Scientist: What is the starting design, and how does it sit?

The target is thioredoxin from Eleusine coracana subsp. coracana: MLRISFRASVMAAGIADEKKPAVFYYTAVWCGPCRAIAPVISKLSDMYPSIPVYKVDIDMDGLGSKLGPLKIFSVPTFHFYHKGEKASEVVGADVKKLEAAMENLHK

The starting minibinder, 84 residues long, is: NRKLELFKEYLEKYEKAVKEGNREEARKYLQKIMYVKYYYASGGNLSEEDKEVIEKRAKQAGEQMLNSFTPEETVEILKKVVLQ

Predicted starting complex, target first:
């Protein structure tokens, strides 16, 4: 997993140039459900090694104003990017939706 | 600074609520602490849309900390997040 300190639009633009899919995983240290799904995220990352998963801590100073436009209301939240655009999202620790979204992004 | 003054005040009230077994009061002050963190991280000039976002984040953070961590763990999390 990579940690991102910049806004998702910058990473998406770079990914679009490389034509790689990517996942942005928004989390926080106080997020109990995030701790609970950590094994699932690790498994999915191993299963789809061509799809980077960027872990974004929403509480890092300097990101607050950058996260406002993304409208991250709660954690965990997952944004799935394909060809530099957000193709889908999953809000909450929904394992079935996460698995389906990764499968769809892989194709 | 004003952020630190509010943090110390609300942290004391959180700890008192915990000692008294008052879970709703403890949750209330956890939420207030996280709102202070988000308010000052934003620079304090909030649209109604931005206010809604940080209110929801603060509410979720307070609820999850109360439900997922011991008071000792919660204090350490708050120091890490607020005092970056």
């Amino acid at each position: 997993m990579l940690r991102i300190s910049f806004r998702a639009s910058v990473m998406a633009a770079g990914i679009a140039d490389e034509k790689k899919p990517a996942v942005f995983y928004y989390t926080a240290v106080w997020c109990g459900p995030c701790r609970a799904i950590a094994p699932v995220i690790s498994k999915l990352s191993d299963m789809y090694p061509s799809i980077p998963v960027y872990k974004v801590d929403i509480d890092m100073d300097g990101l607050g104003s950058k996260l406002g436009p993304l409208k991250i209301f709660s954690v965990p939240t997952f944004h799935f990017y394909h060809k530099g655009e957000k193709a889908s999202e999953v809000v909450g620790a929904d394992v079935k939706k996460l698995e389906a979204a990764m499968e769809n992004l892989h194709k | 600074n004003r952020k630190l003054e509010l943090f110390k005040e609300y942290l004391e009230k959180y700890e008192k609520a915990v000692k008294e077994g008052n879970r709703e009061e403890a949750r209330k002050y956890l939420q207030k602490i996280m709102y202070v963190k988000y308010y000052y991280a934003s620079g304090g000039n909030l649209s109604e849309e931005d206010k809604e976002v940080i209110e929801k984040r603060a509410k979720q953070a307070g609820e999850q900390m109360l439900n997922s961590f011991t008071p000792e763990e919660t204090v350490e999390i708050l120091k890490k997040v607020v005092l970056q």

Colleague: All structures and binding effects here are inferred by computation, not observed. The binder's third helix runs along target Phe73, Ser74, Val75 and Trp30, and the following loop reaches target Arg35. Lys37 and Tyr38 in the binder's second helix, with Val81 and Gln84 near its end, gather around target Asp59.

Scientist: What does the binder mutation Arg57→His, in the third helix, do?

Colleague: It is predicted to be deleterious. Histidine keeps the hydrogen bond to target Ile72's backbone and touches more of the surrounding surface, but binder Lys37 and Gln84 lose their polar links to target Asp61. Those distant losses may outweigh the local gain.

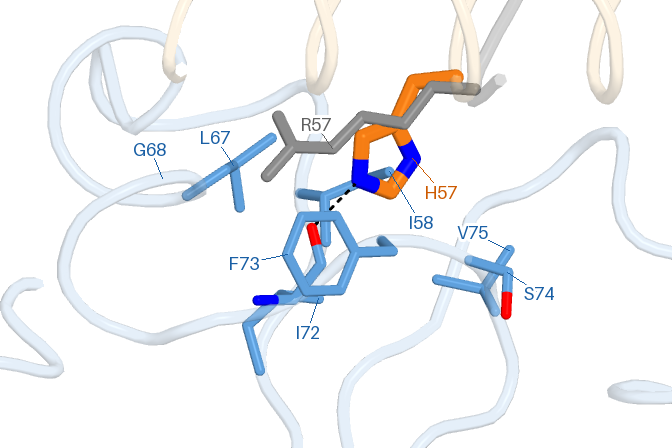
Arg57→His near target Ile58, Ile72 and Phe73, with the old side chain gray, the new one orange and target residues blue. Here and below, any dashes link polar atoms that lie close in one sampled model; some don't hold up in repeat predictions, and the text doesn't count them.

Scientist: And Gln60→Leu/Ile77→Gln, in the third and fourth helices?

Colleague: The pair is predicted to be strongly deleterious. Leucine still lies against target Trp30 and Ser74, but its hydrocarbon side chain cannot reproduce glutamine's hydrogen bond to target Val75's backbone. That is a plausible cause, though position 77, grazing the target before and after, may contribute.

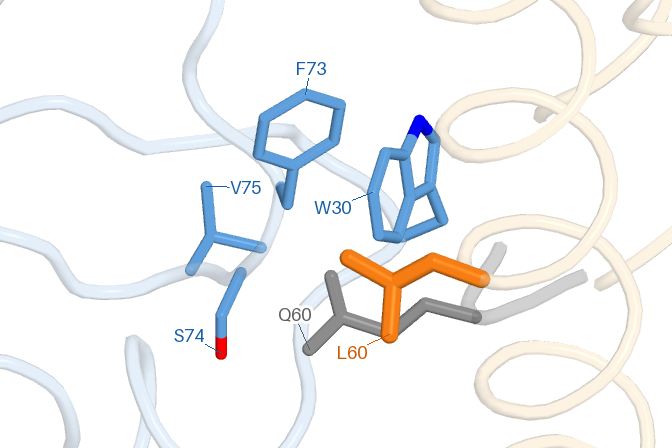
Gln60→Leu beside target Trp30, Ser74 and Val75.

Scientist: What about Met34→Asn, in the second helix?

Colleague: A deleterious effect is predicted. Methionine brushes target Trp30 and Asp59, whereas asparagine makes no lasting contact, and binder Lys37 loses its salt bridge to target Asp61. The longer, nonpolar residue may support this part of the interface.

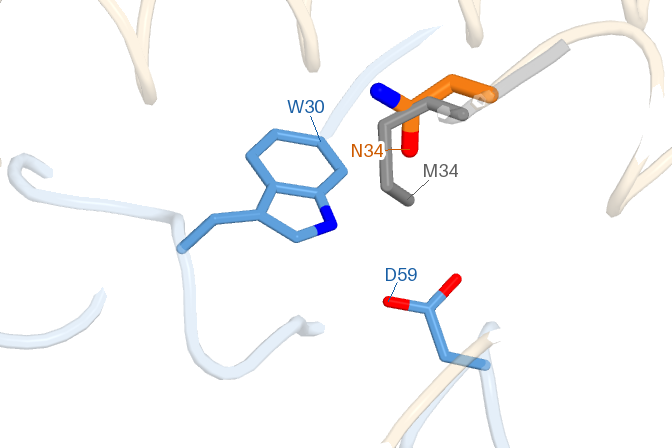
Met34→Asn near target Trp30 and Asp59.

Scientist: How does Ser68→Asn/Phe69→Trp fare, where the third helix ends?

Colleague: It is predicted to be beneficial and becomes the incumbent, the best design so far. Tryptophan preserves phenylalanine's contacts with target Trp30 and Arg35 and adds a hydrogen bond to Trp30's backbone, which its ring NH makes possible. Asn68 only skims the target, but neither mutation is tested alone.

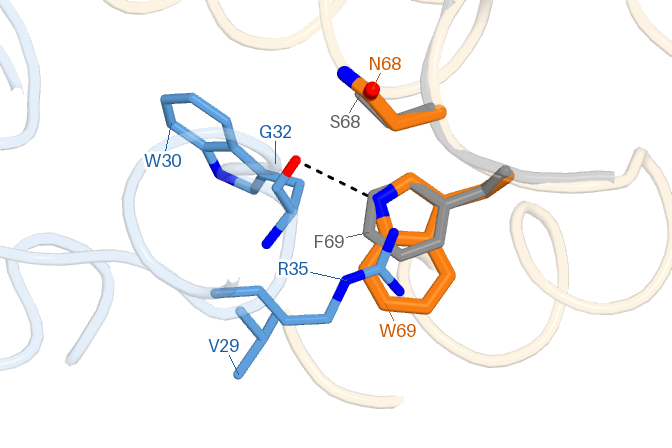
Ser68→Asn/Phe69→Trp beside target Trp30, Gly32 and Arg35.

Scientist: Next, Tyr38→Asn/Val53→Ile/Met65→Lys?

Colleague: This step is predicted to be strongly deleterious, and no reliable binding arrangement emerges. The original residues meet target Asp59, Lys71 and Phe73, and Trp30, respectively. Putting a charge beside Trp30 could be costly, but the cause cannot be singled out.

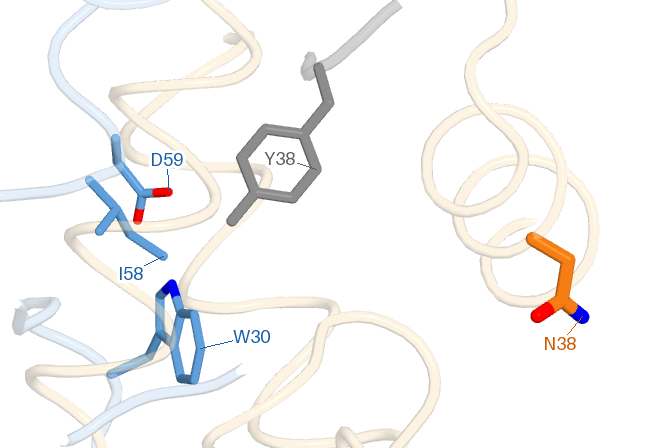
Tyr38→Asn, overlaid on the earlier design's pose, near target Trp30, Ile58 and Asp59.

Scientist: What happens with Gln60→Asn?

Colleague: The prediction is beneficial, so it is carried forward. The shorter amide leaves target Trp30 but retains the bond to target Val75's backbone. Binder Gln64 now bonds to that backbone too, binder residue 57 pairs backbone to backbone with target Phe73, and binder Ile77 reaches Trp30. Shortening apparently lets the helix settle more closely.

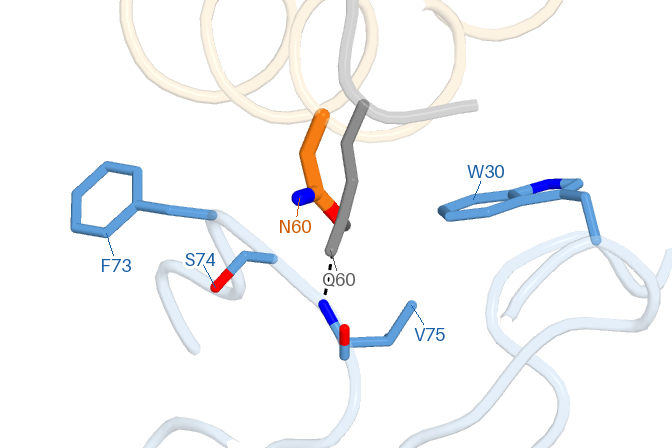
Gln60→Asn beside target Trp30, Ser74 and Val75.

Scientist: And Lys37→His/Gln64→Tyr?

Colleague: Together they are predicted to be strongly deleterious. His37 still bonds to target Asp59's backbone, with less packing. Tyr64 stays against target Trp30, but binder positions 64 and 60 both lose their bonds to target Val75, and position 57 loses its pairing with target Phe73. The bulky ring may disrupt that network.

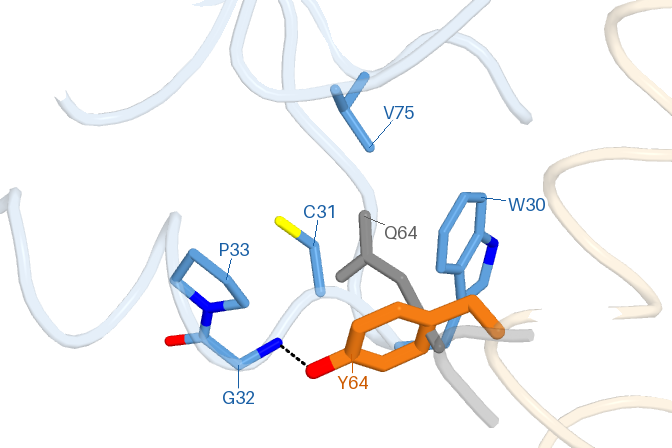
Gln64→Tyr near target Trp30, Gly32, Pro33 and Val75.

Scientist: What does Tyr38→Phe do by itself?

Colleague: It is predicted to be neutral, and the incumbent stays. Removing the hydroxyl eliminates the hydrogen bond to target Asp59 and loosens the ring's contact, while binder Met34 gains contact with target Trp30. The bond seems dispensable or compensated.

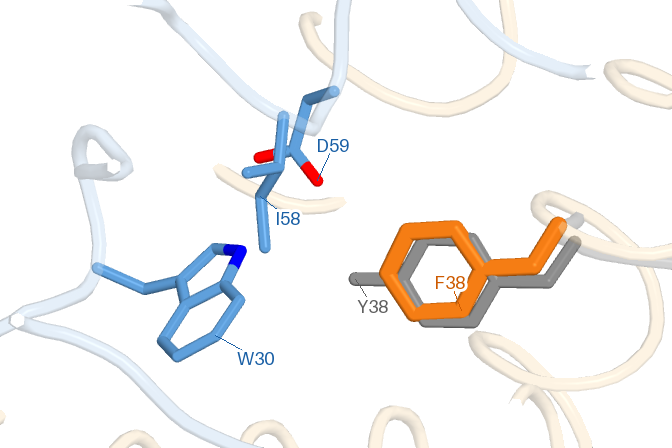
Tyr38→Phe near target Trp30, Ile58 and Asp59.

Scientist: How about Lys37→His/Glu49→Gln/Arg57→Gln?

Colleague: This combination is predicted to be neutral and is not kept. Uncharged Gln49 gives up the salt bridge to target Lys71, while His37 bonds to target Asp59 itself instead of its backbone. Gln57 retains arginine's hydrogen bonds and adds contact with target Phe73 and Ser74. Gains and losses may cancel.

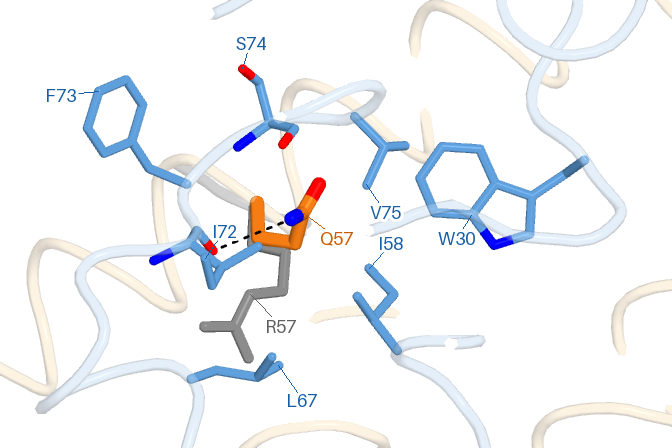
Arg57→Gln beside target Ile58, Ile72, Phe73 and Ser74.

Scientist: And Ala41→Leu/Val81→Leu/Gln84→Arg, in the second helix and near the chain's end?

Colleague: Their predicted effect is deleterious. Leu41 gains contact with target Asp61 and Gly64, and Leu81 rests against target Asp59 as valine does. Arg84 loses glutamine's bonds to the backbones of both aspartates, so positive charge near these acids does not guarantee a useful interaction.

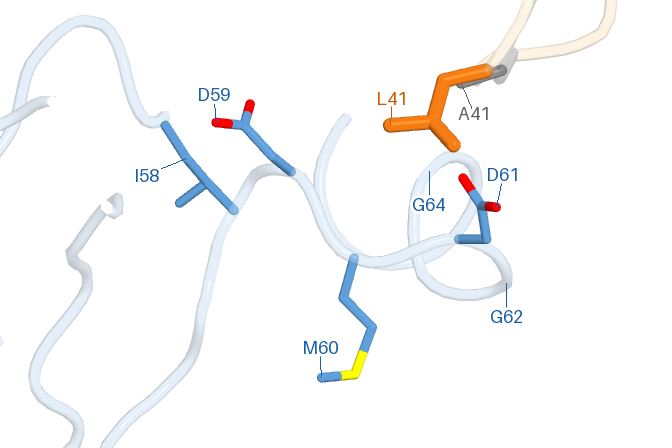
Ala41→Leu near target Asp59, Asp61 and Gly64.

Scientist: What of Lys8→Asn/Glu15→Leu/Arg57→Ile?

Colleague: The step is predicted to be beneficial, giving a new incumbent. Positions 8 and 15, in the first helix, stay off the target. Ile57 drops the bond to target Ile72, keeps the backbone pairing with target Phe73, and nestles against target Ile58, Phe73 and Ser74. A nonpolar side chain plausibly suits this largely hydrophobic patch, though the first-helix mutations could share the credit.

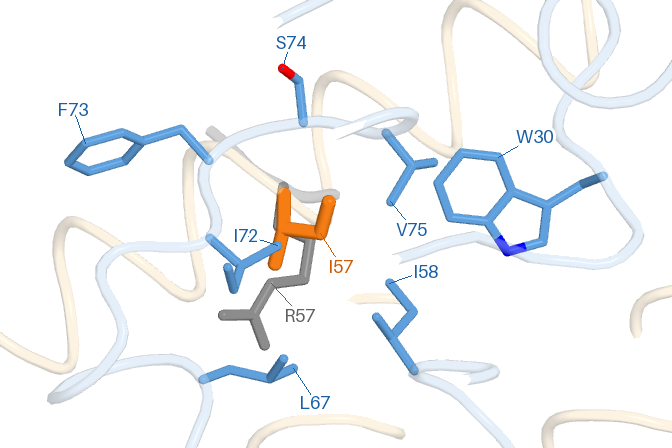
Arg57→Ile beside target Ile58, Ile72, Phe73 and Ser74.

Scientist: What does Val53→Leu do in the third helix?

Colleague: Leucine is predicted to be deleterious. Valine touches target Gly68, Lys71 and Phe73, whereas leucine keeps only Gly68. Binder Asp50 and Ile54 also lose contacts, suggesting that the longer side chain pushes this end of the helix away.

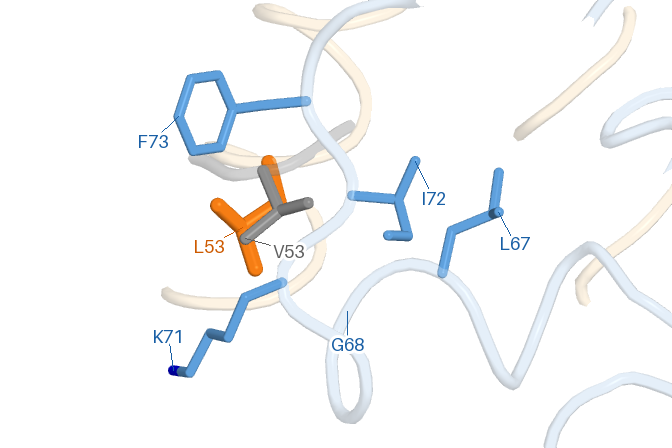
Val53→Leu near target Gly68, Lys71 and Phe73.

Scientist: And Ile57→Arg/Asn60→Gln?

Colleague: Restoring these starting residues is predicted to be strongly deleterious. Arg57 regains its bond to target Ile72, and Gln60 its contact with target Trp30, but position 57 loses its packing against target Ile58 and Ser74 and its backbone pairing with target Phe73. The shorter pair appears to fit better.

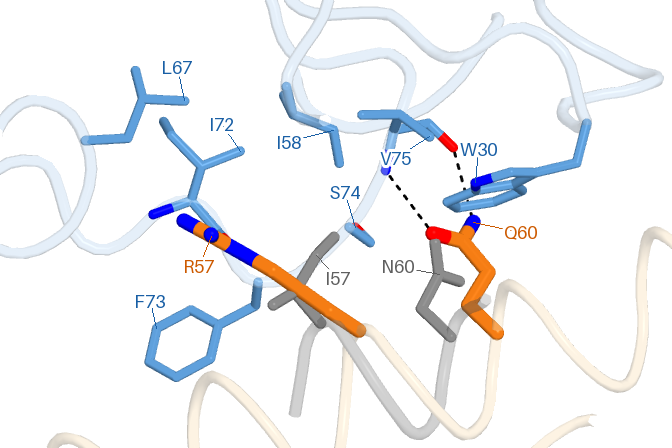
Ile57→Arg/Asn60→Gln near target Trp30, Ile58, Ile72 and Phe73.

Scientist: How does Asn60→Lys compare?

Colleague: It comes out deleterious in the predictions. Lysine leans against target Trp30, abandoning target Ser74 and the bond to Val75, and binder Ile57 loses its backbone pairing with target Phe73. A long, charged side chain seems a poor replacement for the short amide.

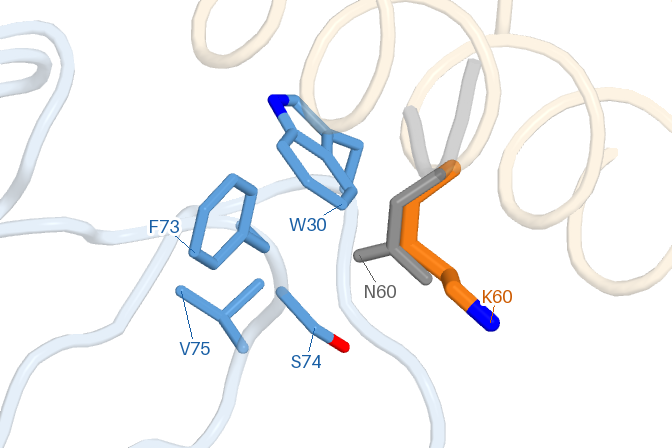
Asn60→Lys beside target Trp30, Ser74 and Val75.

Scientist: What about Val53→Ile/Lys56→Trp/Ile57→Ala?

Colleague: A strongly deleterious effect is predicted. Ile53 and Trp56 touch the same target residues as their predecessors. Ala57 keeps the backbone pairing but no longer fills the space against target Ile58, Phe73 and Ser74. That gap is a likely cause, though the added bulk nearby may also matter.

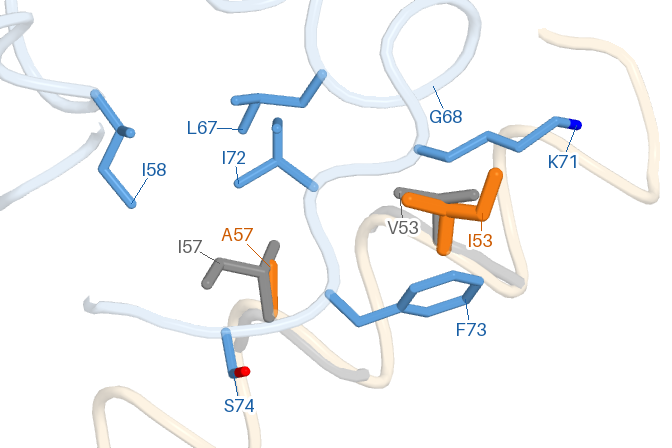
Val53→Ile/Ile57→Ala near target Ile58, Gly68, Lys71 and Phe73.

Scientist: And Asn60→Trp/Ala61→Val/Met65→Val?

Colleague: These are predicted to be strongly deleterious, leaving the binder without a dependable placement. They replace the amide that bonds to target Val75 and the residues at 61 and 65 that cover target Trp30. Crowding is possible, and valine favors helices less than alanine or methionine, but no contacts can confirm either explanation.

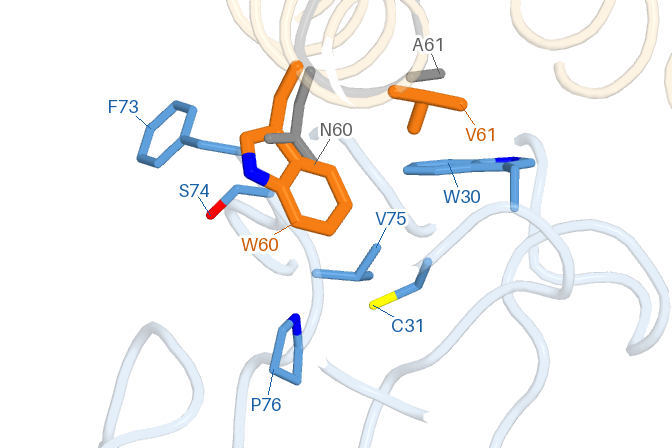
Asn60→Trp/Ala61→Val, overlaid on the earlier design's pose, near target Trp30, Ser74 and Val75.

Scientist: Which design is best overall?

Colleague: The incumbent carrying Lys8→Asn/Glu15→Leu/Arg57→Ile/Gln60→Asn/Ser68→Asn/Phe69→Trp. It is predicted to bind far better than the start, with a confidently modelled interface.

Its sequence is: NRKLELFNEYLEKYLKAVKEGNREEARKYLQKIMYVKYYYASGGNLSEEDKEVIEKIAKNAGEQMLNNWTPEETVEILKKVVLQ

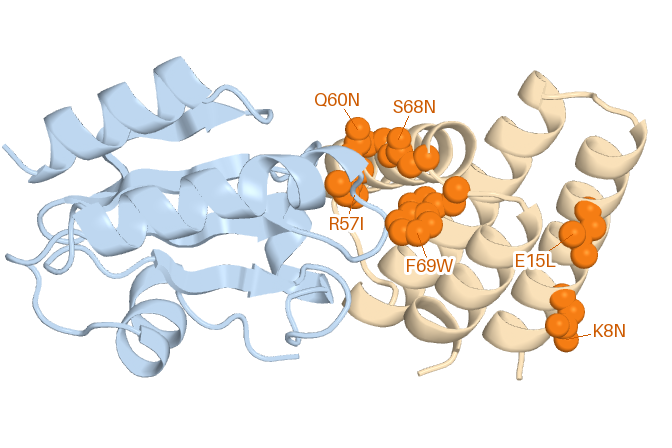
The whole final complex, with the target pale blue, the binder pale orange and side chains that differ from the start as orange spheres.

Scientist: So what does this target want from a binder?

Colleague: The predictions favor a third helix fitted closely along target Phe73 to Val75. That means compact valine at binder position 53, nonpolar isoleucine at 57 with its backbone paired to Phe73, and amides at 60 and 64 bonding to Val75's backbone. Asparagine at 60 has the clearest support, since its benefit appears in isolation.

Target Trp30 is covered by binder Ala61, Met65, Ile77 and Trp69, the last also supplying a hydrogen bond. Binder Lys37, Tyr38 and Val81 meet target Asp59, although the hydroxyl at 38 appears optional.

The predictions disfavor asparagine at binder position 34, leucine at 53, histidine at 57 and lysine at 60. On evidence from combined mutations only, they also argue against alanine at 57, leucine or tryptophan at 60, and tyrosine at 64.